# Shaping a minibinder against RsfS

The target was the bacterial ribosomal silencing factor RsfS.

Target sequence: MNVEEKAKRCAELAGDYKAEQIVLLNVQGLCSYADYFVICSGRSTRQVQGIADHIEQEMKKHGIRPLGVEGLREGHWVLMDYDDVIVHIFYEPIREIYDLEGLWIDAKTEYLSTVQG

Starting binder sequence: MSERAKELVREIYELVEEIKEKSGDREAELNAILSSISEAEERMEKNPSVSIKRLKFLQDFAEKLLKEVQ

Every structure and binding outcome described here was computed, not measured in an experiment.

## From the target's Tyr98 to its strands

Trial 1 changed serine 36 to aspartate in the binder's helix 2, where the serine had hydrogen bonded to the target's Tyr98. The variant was predicted to match the running best, at this point the starting design, and was set aside. Asp36 kept the bond and also leaned against target Trp77, while binder Lys53 lost a hydrogen bond to the backbone of target Asp83. Either side chain can accept a bond from a tyrosine hydroxyl, which may explain the tie.

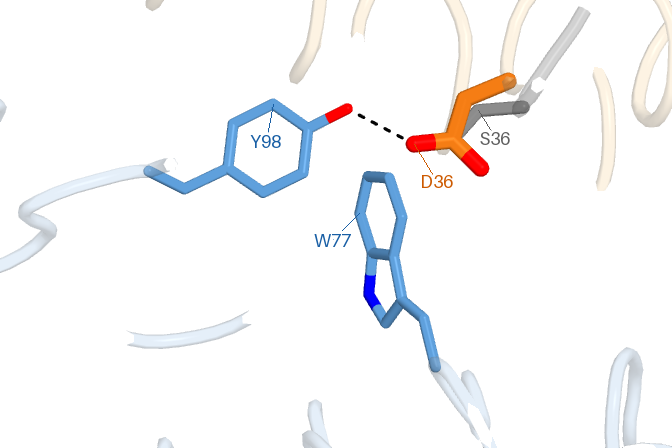
Serine 36 to aspartate beside target Trp77 and Tyr98, with the old side chain in gray, the new one in orange and target residues in blue. Each close-up shows one of several predicted models, with close polar atoms joined by dashes; the text follows the consensus of the predictions, so the two can differ.

Trial 2 combined alanine 32 to histidine in helix 2 with valine 50 to alanine, arginine 54 to lysine and lysine 64 to leucine in helix 3. Ala32 had touched target Ile97 and Tyr98, and Val50 had covered target Gly68, Glu70, Leu79 and Asp81. Arg54 had lain across target Trp77 and Leu79 and formed a salt bridge with Glu70, while Lys64 had paired with target Asp99 and touched Gly102 and Leu103. With these substitutions in place, predicted binding rose, and all four were carried forward.

His32 reached target Ile94 and Ile97, and Ala50 retained only target Gly68. Lys54 and Leu64 preserved their predecessors' packing without the salt bridges. Better contact with the target's nonpolar side chains may have helped, though no single substitution could be credited.

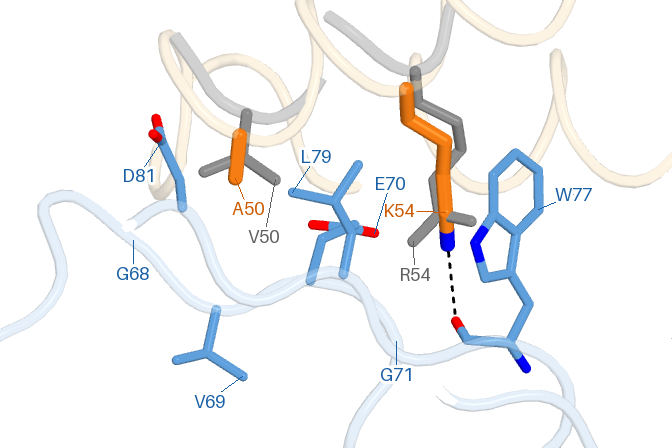
Arginine 54 to lysine and valine 50 to alanine, with target Gly68, Glu70, Trp77, Leu79 and Asp81.

Trial 3 changed glutamate 29 to leucine, lysine 53 to arginine and phenylalanine 57 to leucine. Glu29, in helix 2, had touched target Ile97. In helix 3, Lys53 had formed a salt bridge with target Asp81 beside Tyr33 and Ile86, and Phe57 had nestled among target residues including Phe37, Trp77 and His88. Carrying this set, the binder was severely impaired in predicted binding, so the running best stood. The variant could not be placed reliably on the target, leaving no contacts to explain the loss.

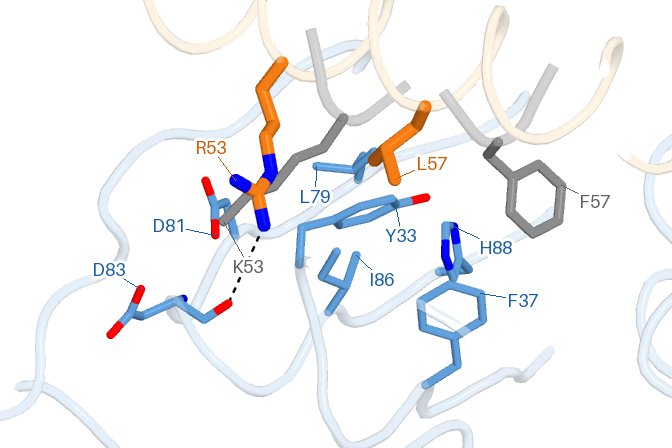
Phenylalanine 57 to leucine and lysine 53 to arginine, with target Tyr33, Phe37, Asp81, Ile86 and His88.

## Around the target's Tyr33 and Glu70

Trial 4 paired alanine 40 to threonine in helix 2 with lysine 56 to leucine in helix 3. Ala40 had grazed target Glu70, and Lys56 had rested on target Tyr33. The pair outperformed the running best in the predictions and was kept. Both new residues had the same partners as before. Leucine may offer the tyrosine ring a better nonpolar surface, but its effect was not separated from the threonine's.

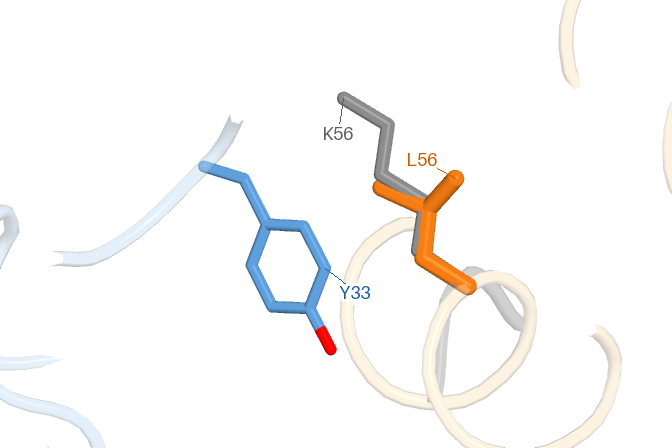
Lysine 56 to leucine beside target Tyr33.

Trial 5 changed serine 51 to arginine and aspartate 60 to phenylalanine, both in helix 3. Ser51 had made slight contact with target Glu70, and Asp60 had sat against target Trp104. With the pair in place, predicted binding fell, and neither was kept. Arg51 lay against target Glu70 and Phe60 reached target Phe37 and Tyr111, but binder Phe57 and Leu64 lost contact with target Leu103 and Gly102, respectively. The added bulk may have nudged the helix out of position.

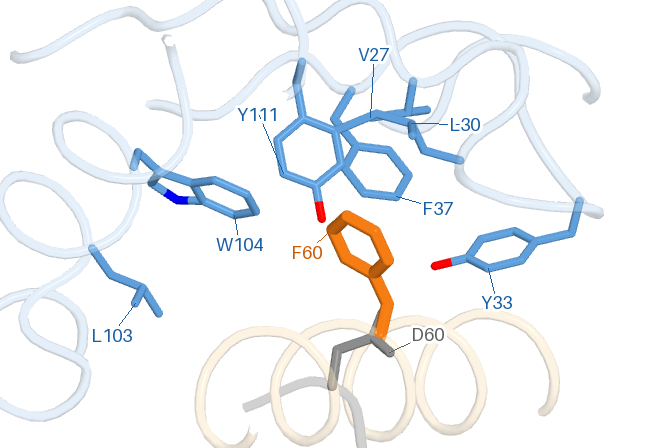
Aspartate 60 to phenylalanine, with target Tyr33, Phe37, Leu103, Trp104 and Tyr111.

Trial 6 brought together asparagine 47 to phenylalanine, alanine 50 to serine, lysine 53 to histidine and leucine 64 to methionine. Asn47, in a binder loop, had hydrogen bonded to the backbone of target Val69. Ala50 had touched target Gly68, Lys53 had paired with target Asp81, and Leu64 had covered target Gly102 and Leu103. Carrying all four, the binder was greatly impaired in modelled binding relative to the running best, and it was dropped.

Phe47 and Ser50 both met target Glu70, and Met64 touched target Leu103 and Trp104. His53 hydrogen bonded to target Asp81 but formed no salt bridge. Losing that charge pair and the loop's hydrogen bond plausibly contributed.

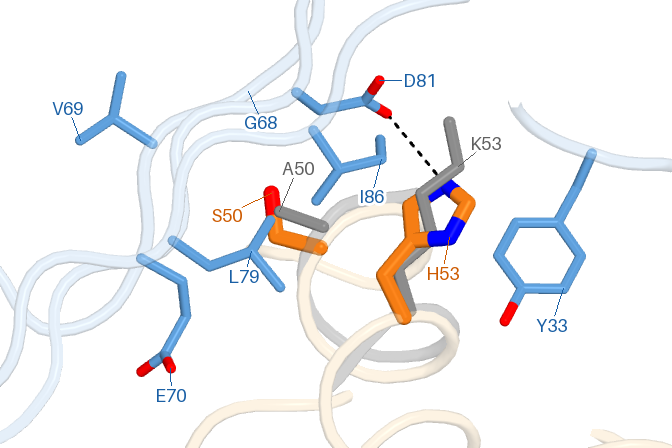
Lysine 53 to histidine and alanine 50 to serine, with target Tyr33, Gly68, Glu70, Leu79 and Asp81.

Trial 7 changed only arginine 43 to tyrosine. This helix 2 arginine had touched target Glu70 and formed a salt bridge with target Glu74. The variant was predicted to underperform the running best and was not kept. Tyr43 lay on target Glu70 and Gly71 and hydrogen bonded to Glu74, which now sat near the binder's similarly charged Glu39. A bulky, uncharged ring may be a poor match for this acidic patch.

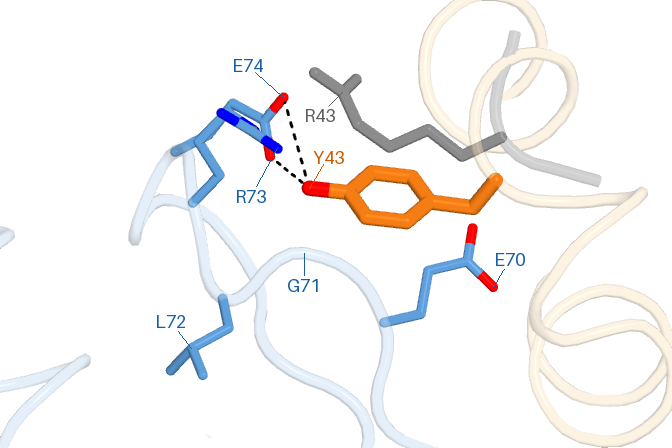
Arginine 43 to tyrosine, with the target stretch from Glu70 to Glu74.

## Facing the target's helices

Trial 8 changed histidine 32 to tyrosine and aspartate 60 to glycine. His32 had touched target Ile97, and Asp60 target Trp104. With both in place, computed binding stayed about level, and the running best was retained. Tyr32 spanned target Ile94 and Ile97, while Gly60 only brushed target Leu103. Either both positions were tolerant, or extra packing by the ring offset the cost of a flexible glycine in a helix.

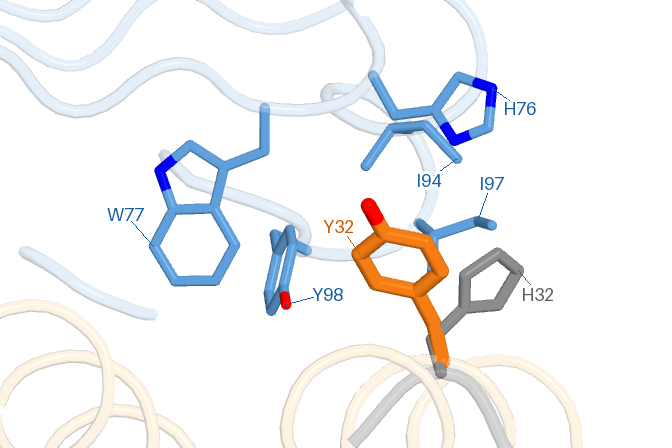
Histidine 32 to tyrosine, with target Ile94, Ile97 and Tyr98.

Trial 9 combined serine 49 to asparagine with phenylalanine 57 to tyrosine. Ser49, early in helix 3, had hydrogen bonded to target Asp81, and Phe57 had touched a cluster of target rings including Phe37, Trp77, Phe90 and Tyr98. Carrying the pair, the binder was impaired in predicted binding, and both were discarded. Asn49 lost the bond, while Tyr57 gave up target Phe90 and Tyr98 and gained Leu100. The added hydroxyl may have fitted awkwardly in these largely nonpolar surroundings, though the trial did not isolate it.

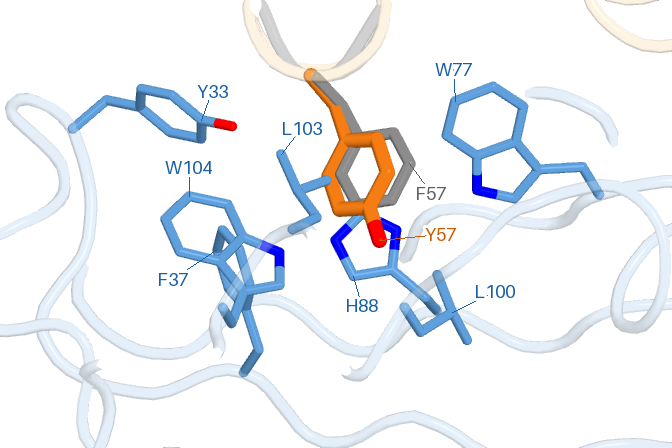
Phenylalanine 57 to tyrosine among target Phe37, Trp77, His88, Leu100 and Leu103.

Trial 10 changed leucine 64 to glutamate, where the leucine had covered target Gly102 and Leu103. In the predictions this roughly matched the running best, so leucine stayed. Glu64 still touched target Leu103, and binder Ser36 regained its hydrogen bond to target Tyr98. Tolerance of a charge suggested that position 64 was partly open to solvent.

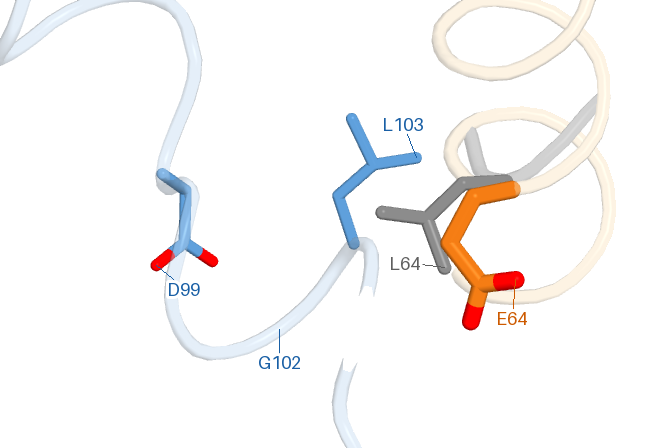
Leucine 64 to glutamate, with target Asp99, Gly102 and Leu103.

Trial 11 changed leucine 64 to tyrosine, starting from the same contacts with target Gly102 and Leu103. With tyrosine in place, predicted binding rose, and this became the running best. Tyr64 kept both contacts, and it also lay against target Asp99 and hydrogen bonded to it. Elsewhere, binder Asp60 gained a hydrogen bond to target Tyr33, Lys54 formed a salt bridge with target Glu70, and binder Glu68 no longer sat near the like charge of Asp99. Tyrosine probably suited this edge by offering both a broad packing surface and a polar tip.

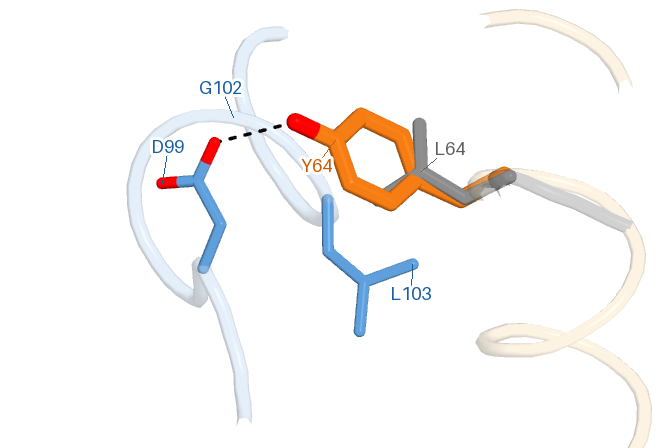
Leucine 64 to tyrosine, with target Asp99, Gly102 and Leu103.

## Across the target's Glu70 and Trp77

Trial 12 changed glutamate 29 to serine, arginine 43 to phenylalanine, alanine 50 to leucine and leucine 56 to proline. Glu29 had touched target Ile97, and Arg43 had paired with target Glu70 and Glu74. Ala50 had sat on target Gly68 and Glu70, and Leu56 on target Tyr33. Carrying these substitutions, the binder was predicted to bind far more weakly than the running best, and it was dropped.

Phe43 made no salt bridges, Ser29 scarcely reached target Ile97, and Leu50 only skimmed target Leu67. Binder Asn47, Ser49 and Lys53 lost their earlier hydrogen bonds. Pro56 still touched target Tyr33, but a helix-disrupting proline and extra bulk at position 50 could each have unseated helix 3.

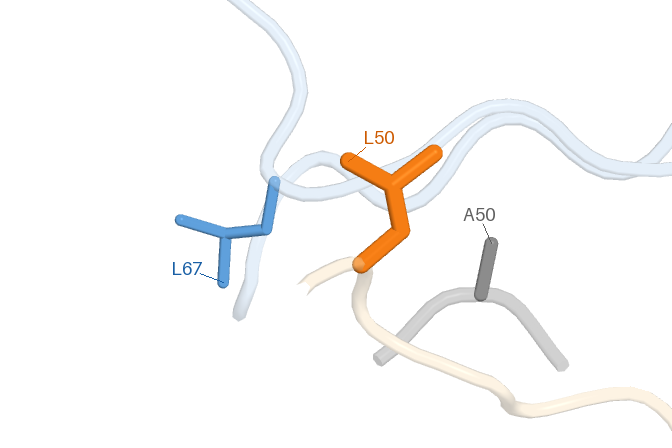
Alanine 50 to leucine near target Leu67, with the old binder laid onto the new pose.

Trial 13 changed leucine 58 to serine in helix 3, where the leucine had pressed against target Trp77. The variant was predicted to underperform the running best by a wide margin, so leucine was retained. Ser58 hardly reached the tryptophan. Because this substitution came alone, it pointed to a need for nonpolar bulk here, probably to cover the indole ring and perhaps to steady the binder's own helix.

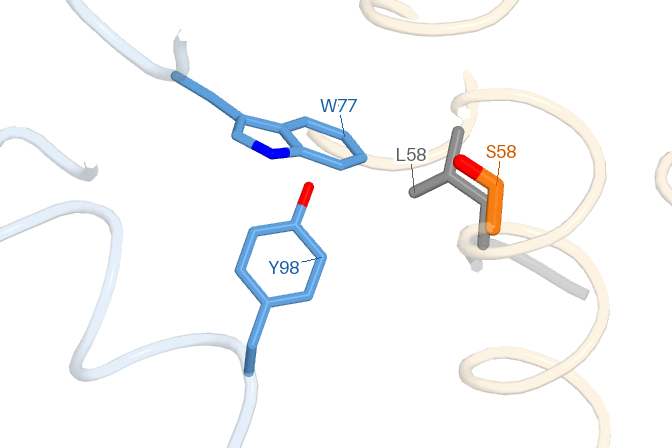
Leucine 58 to serine, with target Trp77 and Tyr98.

Trial 14 combined serine 36 to aspartate, arginine 43 to asparagine and phenylalanine 57 to alanine. Ser36 had been grazing target Trp77, Arg43 had paired with target Glu70 and Glu74, and Phe57 had occupied the target's aromatic cluster. With all three in place, modelled binding rose, and the set was carried forward.

Asp36 hydrogen bonded to target Tyr98 and Asn43 to target Glu70, while Ala57 touched only target Trp77. The contacts did not readily explain the gain, since salt bridges and much aromatic packing disappeared. Asp36 alone had been neutral in an earlier background, so the smaller residues at 43 and 57, or the combination, may have let the helices settle more comfortably.

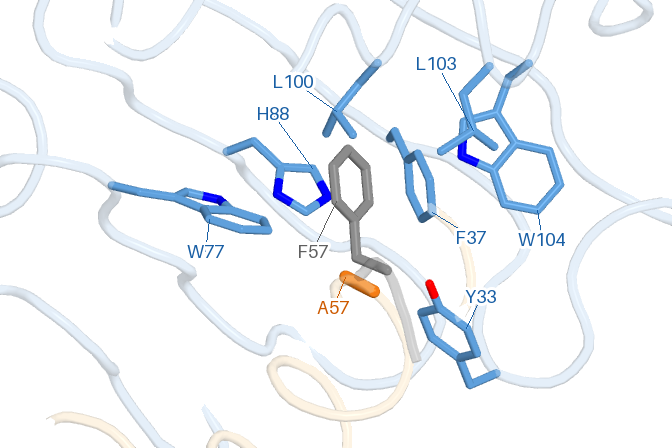
Phenylalanine 57 to alanine, with target Phe37, Trp77, His88 and Trp104.

Trial 15 changed threonine 40 to alanine and leucine 56 to methionine. Thr40 had lightly touched target Glu70, and Leu56 had rested on target Tyr33. Carrying both, the binder was essentially unchanged in predicted binding, and the running best stood. The new residues kept those same contacts, suggesting that either small residue served at 40 and either nonpolar chain at 56.

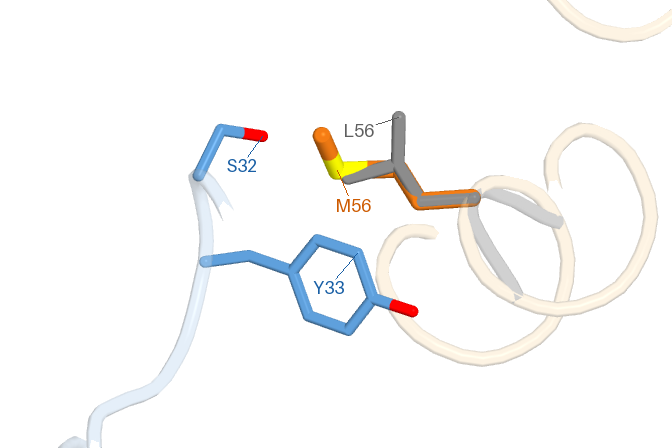
Leucine 56 to methionine, with target Ser32 and Tyr33.

Trial 16 changed threonine 40 to arginine and asparagine 43 to methionine. Both old residues had faced target Glu70, the threonine loosely and the asparagine through a hydrogen bond. The pair greatly underperformed the running best in the predictions and was discarded. Arg40 gained a salt bridge with Glu70, but Met43 could not replace the hydrogen bond, and binder Lys54 lost its contact with that glutamate. Two long side chains may have crowded the site enough to outweigh the new charge pair.

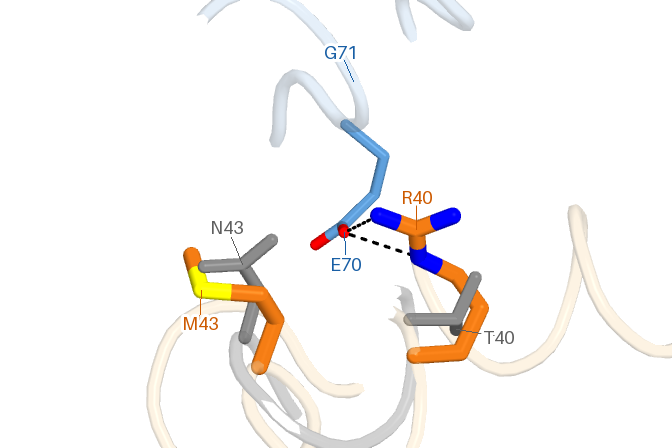
Threonine 40 to arginine and asparagine 43 to methionine, with target Glu70 and Gly71.

## Along the binder's helix 3

Trial 17 changed phenylalanine 61 to glutamine, replacing a ring that had lain against target Tyr98 and Leu103. With glutamine in place, predicted binding fell, so phenylalanine stayed. Gln61 touched both partners and added a hydrogen bond to the Tyr98 backbone, while binder His32 and Asp60 lost packing against target Tyr98 and Trp104, respectively. The new bond apparently did not make up for the missing aromatic surface.

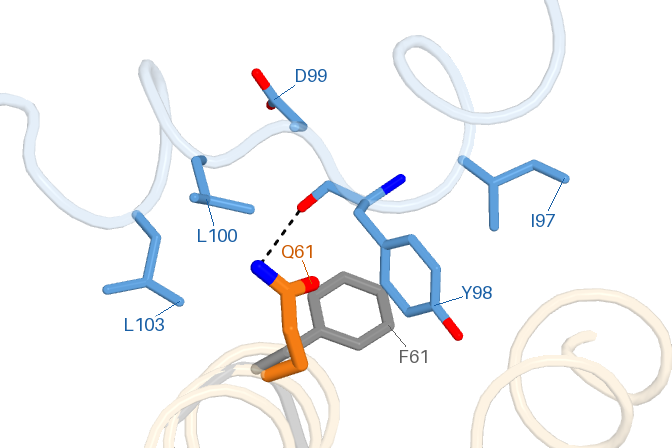
Phenylalanine 61 to glutamine, with target Ile97, Tyr98 and Leu103.

Trial 18 paired alanine 28 to isoleucine with serine 49 to histidine. Ala28, in helix 2, had lacked a consistent target partner, while Ser49 had touched target Leu67 and hydrogen bonded to Asp81. Carrying the pair, the binder was about unchanged in computed binding, and neither was adopted. Ile28 just reached target Ile97, and His49 kept the Leu67 contact without the bond. That hydrogen bond therefore seemed dispensable in this setting.

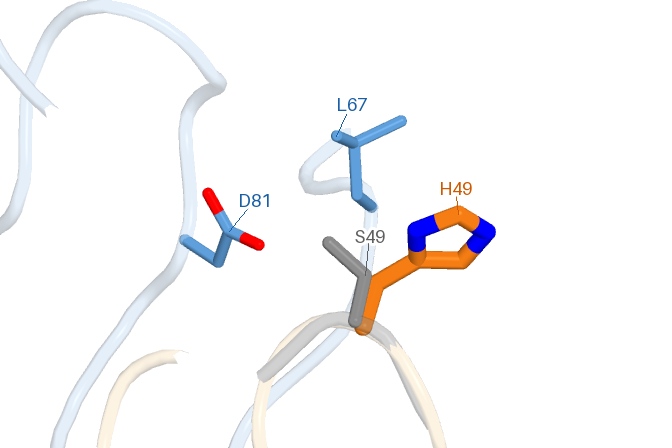
Serine 49 to histidine, with target Leu67 and Asp81.

Trial 19 changed glutamate 39 to aspartate, serine 51 to methionine and lysine 54 to threonine. Glu39 had touched target Glu74 and sat near Glu70, to which binder Ser51 had hydrogen bonded. Lys54 had stretched across target Glu70, Trp77 and Leu79 and bonded to the Trp77 backbone. The set was predicted to fall far short of the running best and was rejected. No dependable bound arrangement emerged, so contacts offered no explanation. Threonine's short reach at 54 was one plausible cause, though the other substitutions could also have mattered.

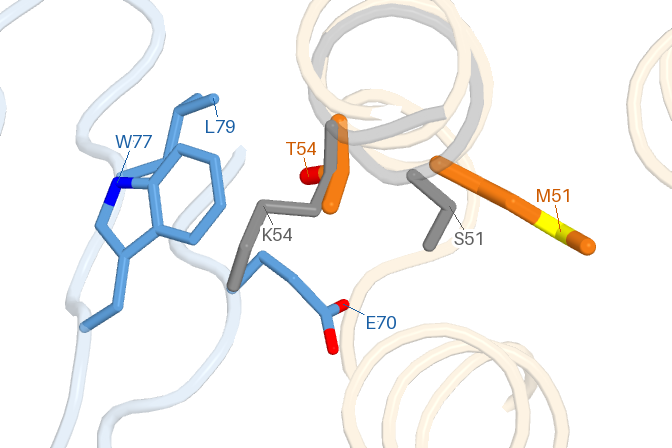
Lysine 54 to threonine and serine 51 to methionine near target Glu70, Trp77 and Leu79, with the variant laid onto the earlier design's pose.

## The whole interface

The overall best was the design from trial 14, which also carried substitutions from trials 2, 4 and 11. It was predicted to bind far better than the starting design, and its interface was modelled with confidence.

Final binder sequence: MSERAKELVREIYELVEEIKEKSGDREAELNHILSDISETEENMEKNPSASIKKLLALQDFAEYLLKEVQ

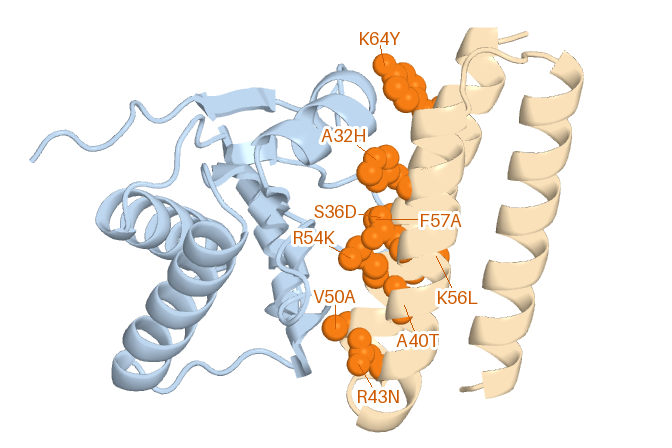
The final complex, with the target in pale blue, the binder in pale orange and side chains that differ from the start as orange spheres.

The predictions favored a binder whose helix 3 covered the target's Trp77, Tyr98 and Leu103 with nonpolar surface. Single substitutions gave the clearest support, for leucine at 58, phenylalanine at 61 and tyrosine at 64. Tyr64's hydrogen bond to target Asp99 was absent from the final model, so its packing may matter more. Leucine or methionine at 56 suited target Tyr33, and alanine sufficed at 57 alongside Asp36 and Asn43.

Against the target's strands, the favored design placed Lys53 by target Asp81, Lys54 across target Trp77 and Leu79, and Asn47 at the backbone of target Val69. It kept positions 40, 50 and 51 small and offered target Glu70 a compact polar partner in Asn43. Farther along helix 2, His32 and Asp36 engaged target Tyr98. These preferences were less certain because they came mostly from combined substitutions.

The predictions argued against serine at 58, glutamine at 61 and an aromatic ring at 43. More tentatively, they disfavored replacing Lys53, shortening Lys54, putting proline in helix 3 or crowding target Glu70 with long side chains, even when doing so added a salt bridge.